# Reading the interface between a minibinder and a bacterial DUF924 protein

An exposed phenylalanine stood out at the binding site of the target, a bacterial DUF924 domain-containing protein. Leucines and histidines lay around its ring, and acidic side chains lined other parts of this mostly helical surface.

Target sequence: MGAIVRANQVLEFWFGAGWRDAVDLKPRSEWFQKDPNFDHAIRERFLDLYEKAIAHQLDDWMEQPESCLALVILLDQFSRNMFRGQAQAFAADSLALFVASHAIDLGFDEALPPVLRQFFFFPFEHSENLAHQNFAVAKFQQFVGDSDLENTYDYALRHRAVIEQFGRFPHRNEILGRDSTAEEIAFLQQPGSSF

Starting minibinder, 92 residues: MSPAERDERRELRMAVLRRIWKELKRRLGPDKNEELREMYRAFYRLKWVVFMGKPDEEVEDAIEDLEKFDNKILKKLVKKVKKEIEEVDKEF

Every verdict on binding here is a prediction from a modeled interface, with structures and outcomes both computed rather than measured.

In the starting binder, helix 2 laid K47, W48, F51 and M52 over the patch around target F98, while its R41 and Y44 reached target D60 and E63. From helix 1, R18 and K22 met target D105, and K25 paired with target E63. Each candidate was made from, and compared with, the best design so far, called the parent sequence.

## 1. Y44H and W48N

The first candidate changed two aromatic residues on binder helix 2. Y44 had rested against target M62, E63 and H102 and hydrogen-bonded to E63, while W48 had covered target H56, S94, L95 and F98.

The pair underperformed severely in silico and was set aside. No reliable bound arrangement emerged. Smaller, more polar side chains probably covered too little surface, though neither mutation can be blamed individually.

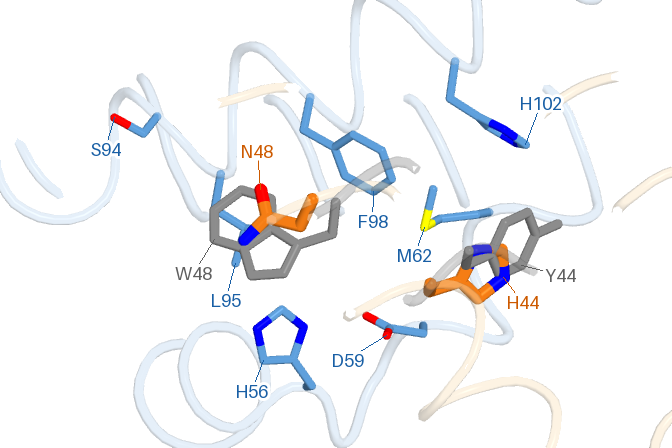
Y44H and W48N near target H56, M62, F98 and H102, with old side chains in gray, new ones in orange and target residues in blue. These views use one predicted model apiece and draw its polar contacts as dashes; the text goes by what most predictions agree on, which may be fewer bonds.

## 2. D7Q and K47I

Binder D7, on helix 1, had no lasting contact with the target, whereas K47, on helix 2, lay against target F98.

In silico, this candidate also underperformed by a wide margin, and its placement on the target was uncertain. Branched isoleucine may follow the ring less easily than flexible lysine does, but an effect of D7Q cannot be excluded.

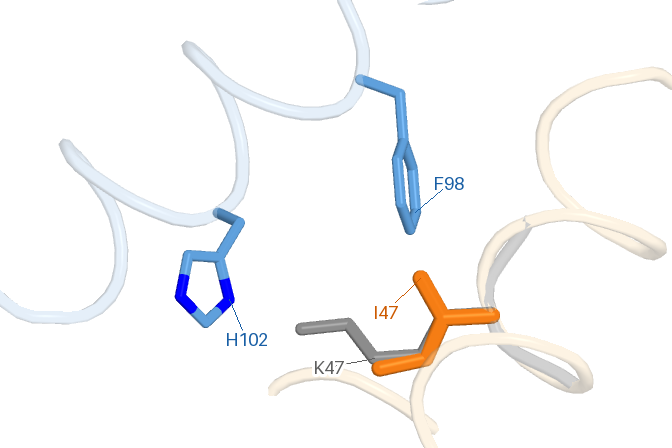
K47I beside target F98 and H102, with the variant laid onto the parent's pose.

## 3. K22Y

On binder helix 1, K22 had leaned on target D105, forming a salt bridge with its side chain and a hydrogen bond to its backbone.

Tyrosine underperformed in silico, so the starting design remained the parent sequence. The new contacts could not be assigned with confidence, but losing a positive charge opposite an aspartate is a plausible cause.

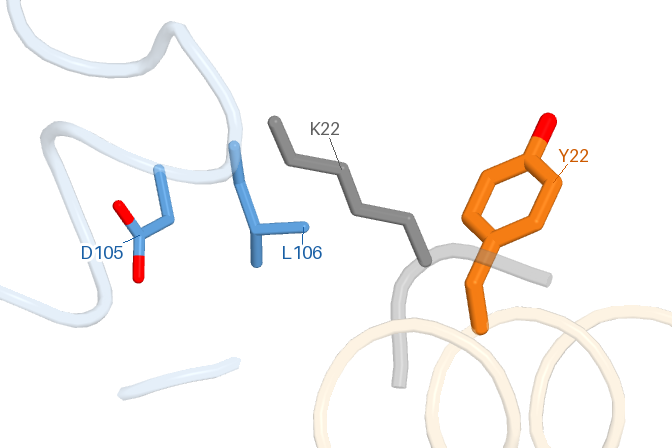
K22Y next to target D105 and L106.

## 4. K22R and Y44R

Arginine replaced both binder K22, the partner of target D105, and binder Y44, which had touched target M62, E63 and H102.

This candidate greatly outperformed the start in silico and became the parent sequence. R22 kept the salt bridge to target D105, though not the backbone hydrogen bond. R44 bridged to both target D60 and E63 while still lying against M62. A long, positive side chain seems well suited to that acidic pair, although the gain belongs to the two mutations together.

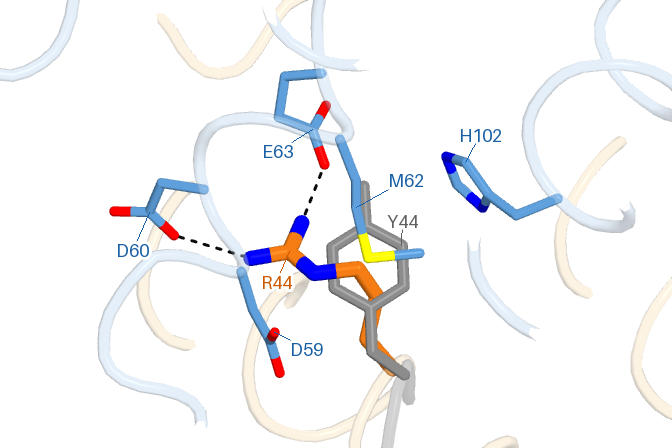
Y44R among target D59, D60, M62, E63 and H102.

## 5. R44K

Lysine preserved the charge of binder R44, which had paired with target D60 and E63 and touched M62.

The candidate underperformed heavily in silico and yielded no dependable model of the complex. Charge alone was apparently insufficient. Arginine reaches farther than lysine, and its flat guanidinium group can share hydrogen bonds between neighboring carboxylates.

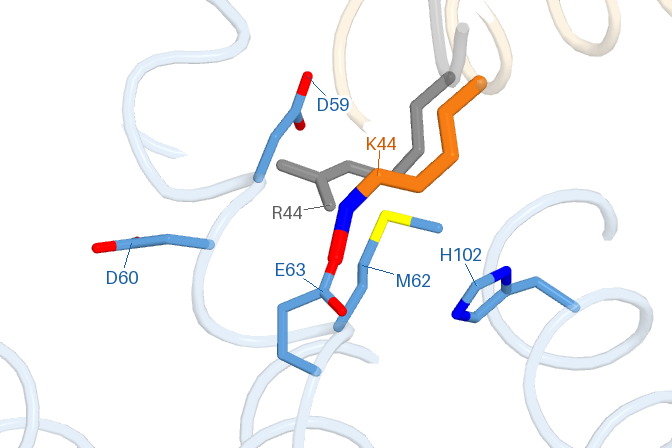
R44K with target D60, M62 and E63 nearby.

## 6. R44F

Phenylalanine put an uncharged ring in place of the same binder arginine, beside target D60, M62 and E63.

It far underperformed the parent sequence in silico, and R44 stayed. The binder could not be placed reliably. A ring might suit the methionine, but it offers the acids neither a countercharge nor a conventional hydrogen bond, which likely explains the loss.

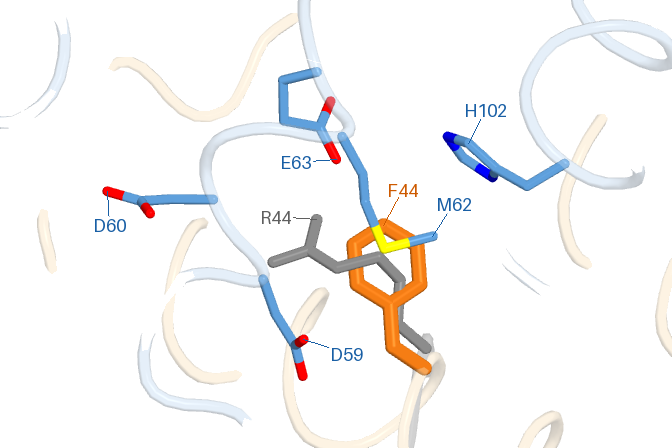
R44F facing target D60, M62, E63 and H102.

## 7. R41K

About one helical turn from R44, binder R41 had lain against target D60 and formed a salt bridge with it.

With lysine there, the design underperformed sharply in silico and was dropped. K41 made no persistent target contact. Binder R44 also lost its bridge to target D60, and binder K47 its hydrogen bond to target H102. These wider losses suggest that R41 helped hold helix 2 in position for its neighbors.

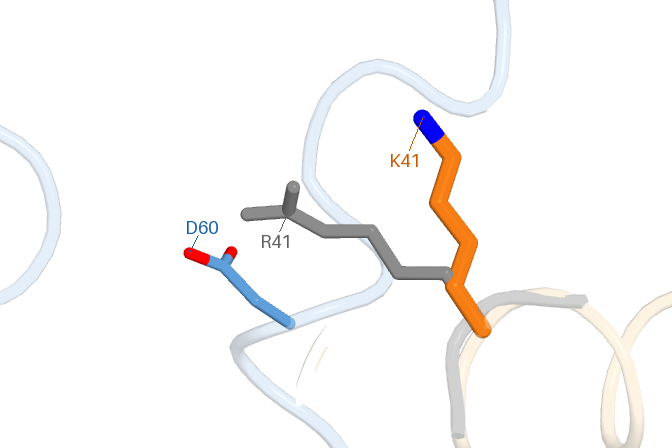
R41K opposite target D60.

## 8. E91K

This mutation reversed a charge on binder helix 4, where E91 had made no regular contact with the target.

The candidate roughly matched the parent sequence in silico and was not carried forward. K91 found no target partner either. Extra positive charge seemingly did little so far from the site's acidic residues.

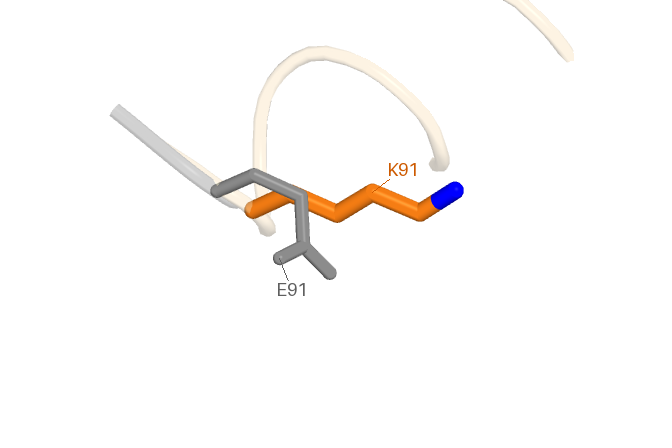
E91K, with no target residue close enough to be drawn.

## 9. D31L

Binder D31 sat in the loop between helices 1 and 2, its negative charge close to that of target E63.

Leucine underperformed aspartate in silico, leaving the parent sequence unchanged. L31 settled against target E63, and the salt bridge from binder K25 to that glutamate disappeared. The bulky hydrophobic group may have relieved a repulsion only to crowd out a useful charge pair.

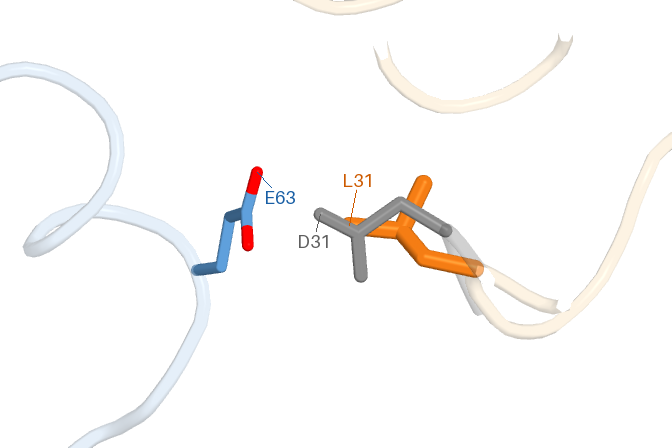
D31L alongside target E63.

## 10. R41G and W48V

Two large side chains on binder helix 2 were cut back together. R41 had paired with target D60, and W48 had spread over target H56, S94, L95 and F98, with a hydrogen bond to H56.

In silico the result underperformed drastically, with no trustworthy bound structure, and neither mutation was kept. Lost contacts could be responsible, as could the lower helix propensity of glycine and valine. The share due to each mutation remained unknown.

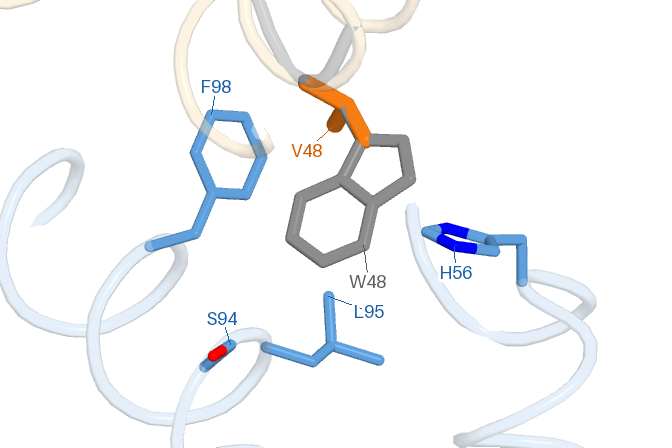
W48V near target H56, S94, L95 and F98, with the variant superimposed on the parent's pose.

## 11. R37P

Proline replaced binder R37, an early residue of helix 2 that had only grazed target D60.

This candidate underperformed in silico and was discarded. P37 had no sustained target contact, and binder D31 no longer sat close to target E63. Easing that repulsion might have helped, but proline lacks a backbone amide hydrogen and may have distorted the helix and adjoining loop.

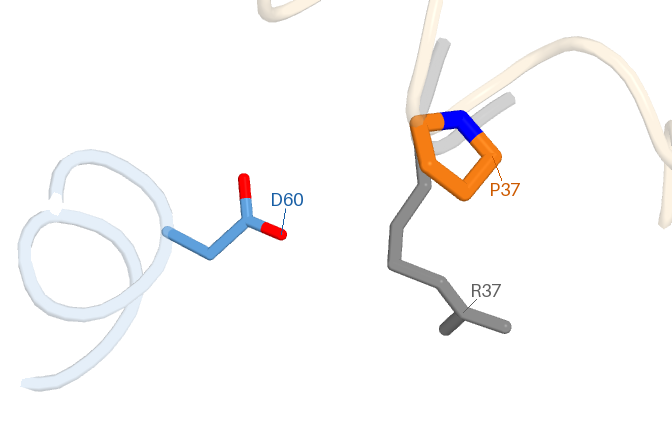
R37P in the vicinity of target D60.

## 12. D31A

Binder D31, the loop aspartate near the like charge of target E63, was next changed to alanine.

Alanine outperformed it in silico, and D31A joined the parent sequence. A31 only brushed target E63. Taken with the leucine candidate, this suggests that removing the negative charge helped as long as the replacement was small enough to leave the glutamate free for binder K25.

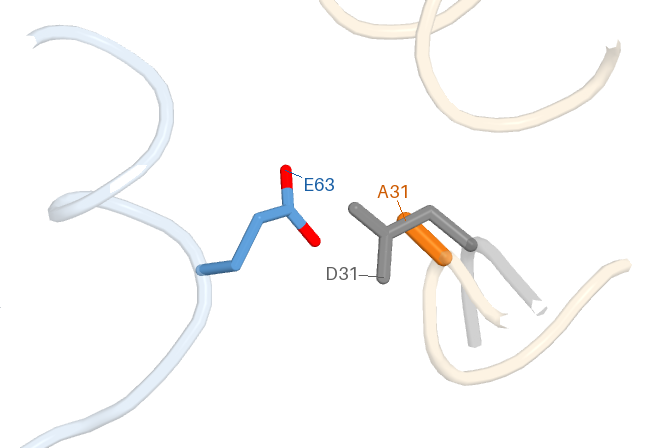
D31A next to target E63.

## 13. W21Y

On binder helix 1, W21 had rested against target H102 in the parent sequence. Tyrosine offered a smaller aromatic ring.

The mutant outperformed by a large margin in silico and became the new parent sequence. Y21 retained the contact with target H102 and added one with L106. Its narrower ring probably fitted better along the target helix, burying some of the leucine's nonpolar surface.

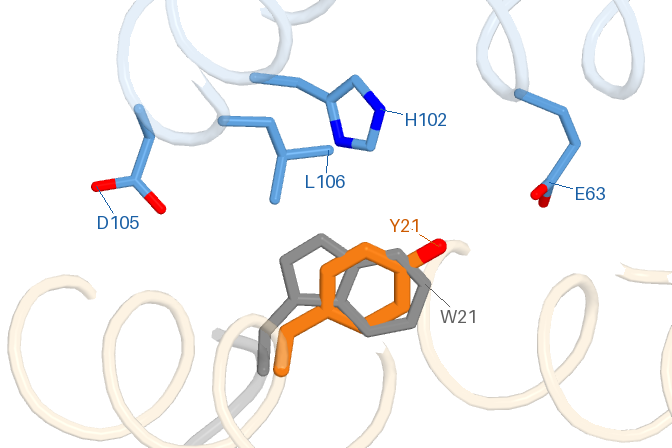
W21Y among target E63, H102, D105 and L106.

## 14. R44D

By this stage, binder R44 bridged to target D60 and E63, hydrogen-bonded to the backbone of D59, and lay against M62 and H102. Aspartate shortened the side chain and reversed its charge.

In silico, this candidate greatly underperformed and was rejected. D44 made none of those interactions and brought a like charge near target E63, which probably accounts for the decline. Binder R41 gained packing against target D60, but binder R18 lost its hydrogen bond to target S101.

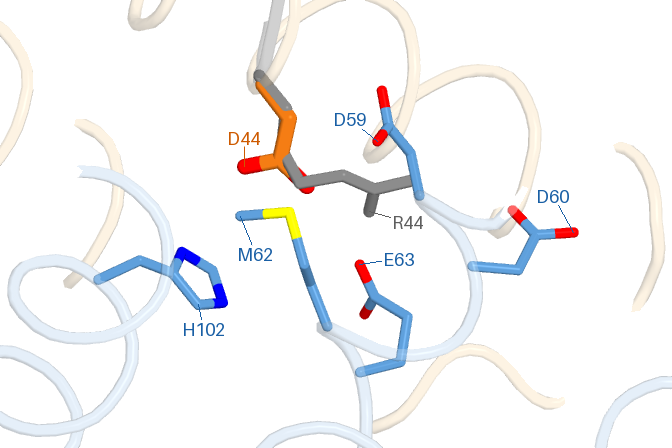
R44D surrounded by target D59, D60, M62, E63 and H102.

## 15. W48M

Methionine replaced binder W48, whose ring had hydrogen-bonded to target H56 and covered H56, S94, L95 and F98.

The two versions performed about equally in silico, and tryptophan was retained. M48 touched only target H56 and F98, while binder F51 gained a contact with target S101. A flexible hydrophobic chain, perhaps aided by that adjustment, appeared sufficient even without the hydrogen bond.

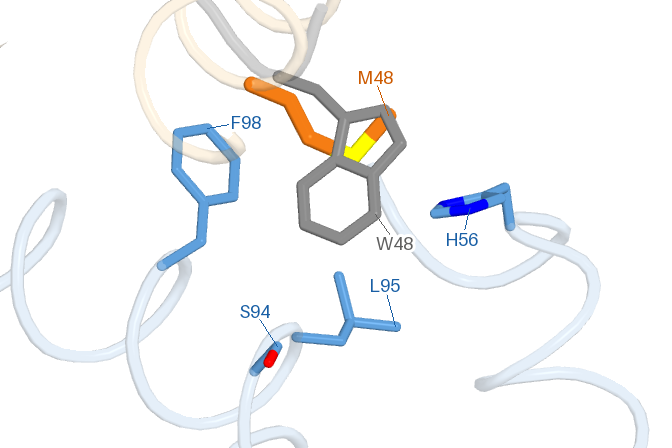
W48M against target H56, S94, L95 and F98.

## 16. K47H

Binder K47 had run its side chain along target F98 and donated a hydrogen bond to target H102.

Histidine underperformed in silico, so lysine stayed. H47 still touched target F98 but lacked the hydrogen bond. Binder R41 gained packing on target D60, while binder Y21 lost touch with target L106. The shorter, stiffer side chain may have shifted how the binder's helices sat on the site.

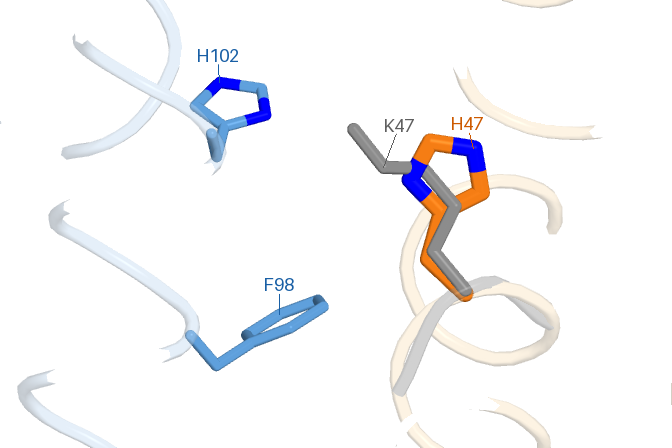
K47H beside target F98 and H102.

## 17. K47M

The same binder lysine, in contact with target F98 and H102, was exchanged for unbranched, uncharged methionine.

This candidate ran about level with the parent sequence in silico and was not adopted. M47 kept the contact with target F98 but made no hydrogen bond to H102. Binder R41 gained packing against target D60, and binder R18 lost its bond to target S101. Since methionine and histidine both gave up lysine's hydrogen bond, their different outcomes point to a long, flexible shape as the more important feature.

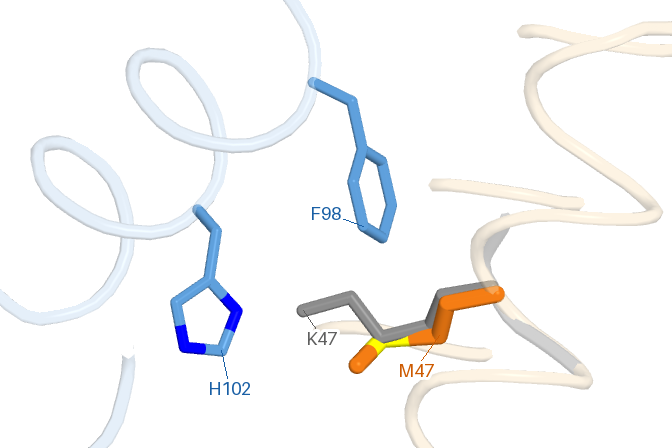
K47M with target F98 and H102.

## The best design and what the target wants

Candidate 13 was the best overall, carrying W21Y, K22R, D31A and Y44R. It far outperformed the starting design in silico, and its interface was predicted with confidence.

Final sequence: MSPAERDERRELRMAVLRRIYRELKRRLGPAKNEELREMYRAFRRLKWVVFMGKPDEEVEDAIEDLEKFDNKILKKLVKKVKKEIEEVDKEF

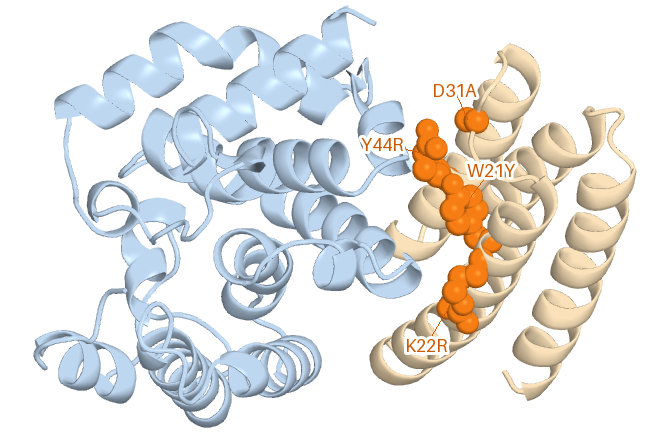
The whole final complex, with the target in pale blue, the binder in pale orange and the side chains that differ from the start as orange spheres.

The predictions favor arginine at binder positions 41 and 44, facing the acidic patch formed by target D60 and E63. Lysine was no substitute at either position. On helix 1, the favored design also paired binder K25 with target E63 and binder R22 with target D105, while binder R18 hydrogen-bonded to target S101.

Around target F98, the predictions favor long side chains with ample nonpolar surface: lysine or methionine at binder position 47, and tryptophan or methionine at 48. Binder F51 and M52 completed that patch, and binder Y40 lay against target E63, although these three were never varied. Tyrosine was preferred to tryptophan at binder position 21, against target H102 and L106, and small, neutral alanine suited binder loop position 31.

The models argue against negative charge near target E63 and, on the binder, against phenylalanine at 44, tyrosine at 22, bulky leucine at 31, histidine at 47 and proline at 37 in helix 2. Overall, they favor a binder that covers the target's phenylalanine patch and reaches its acids with well-placed arginines.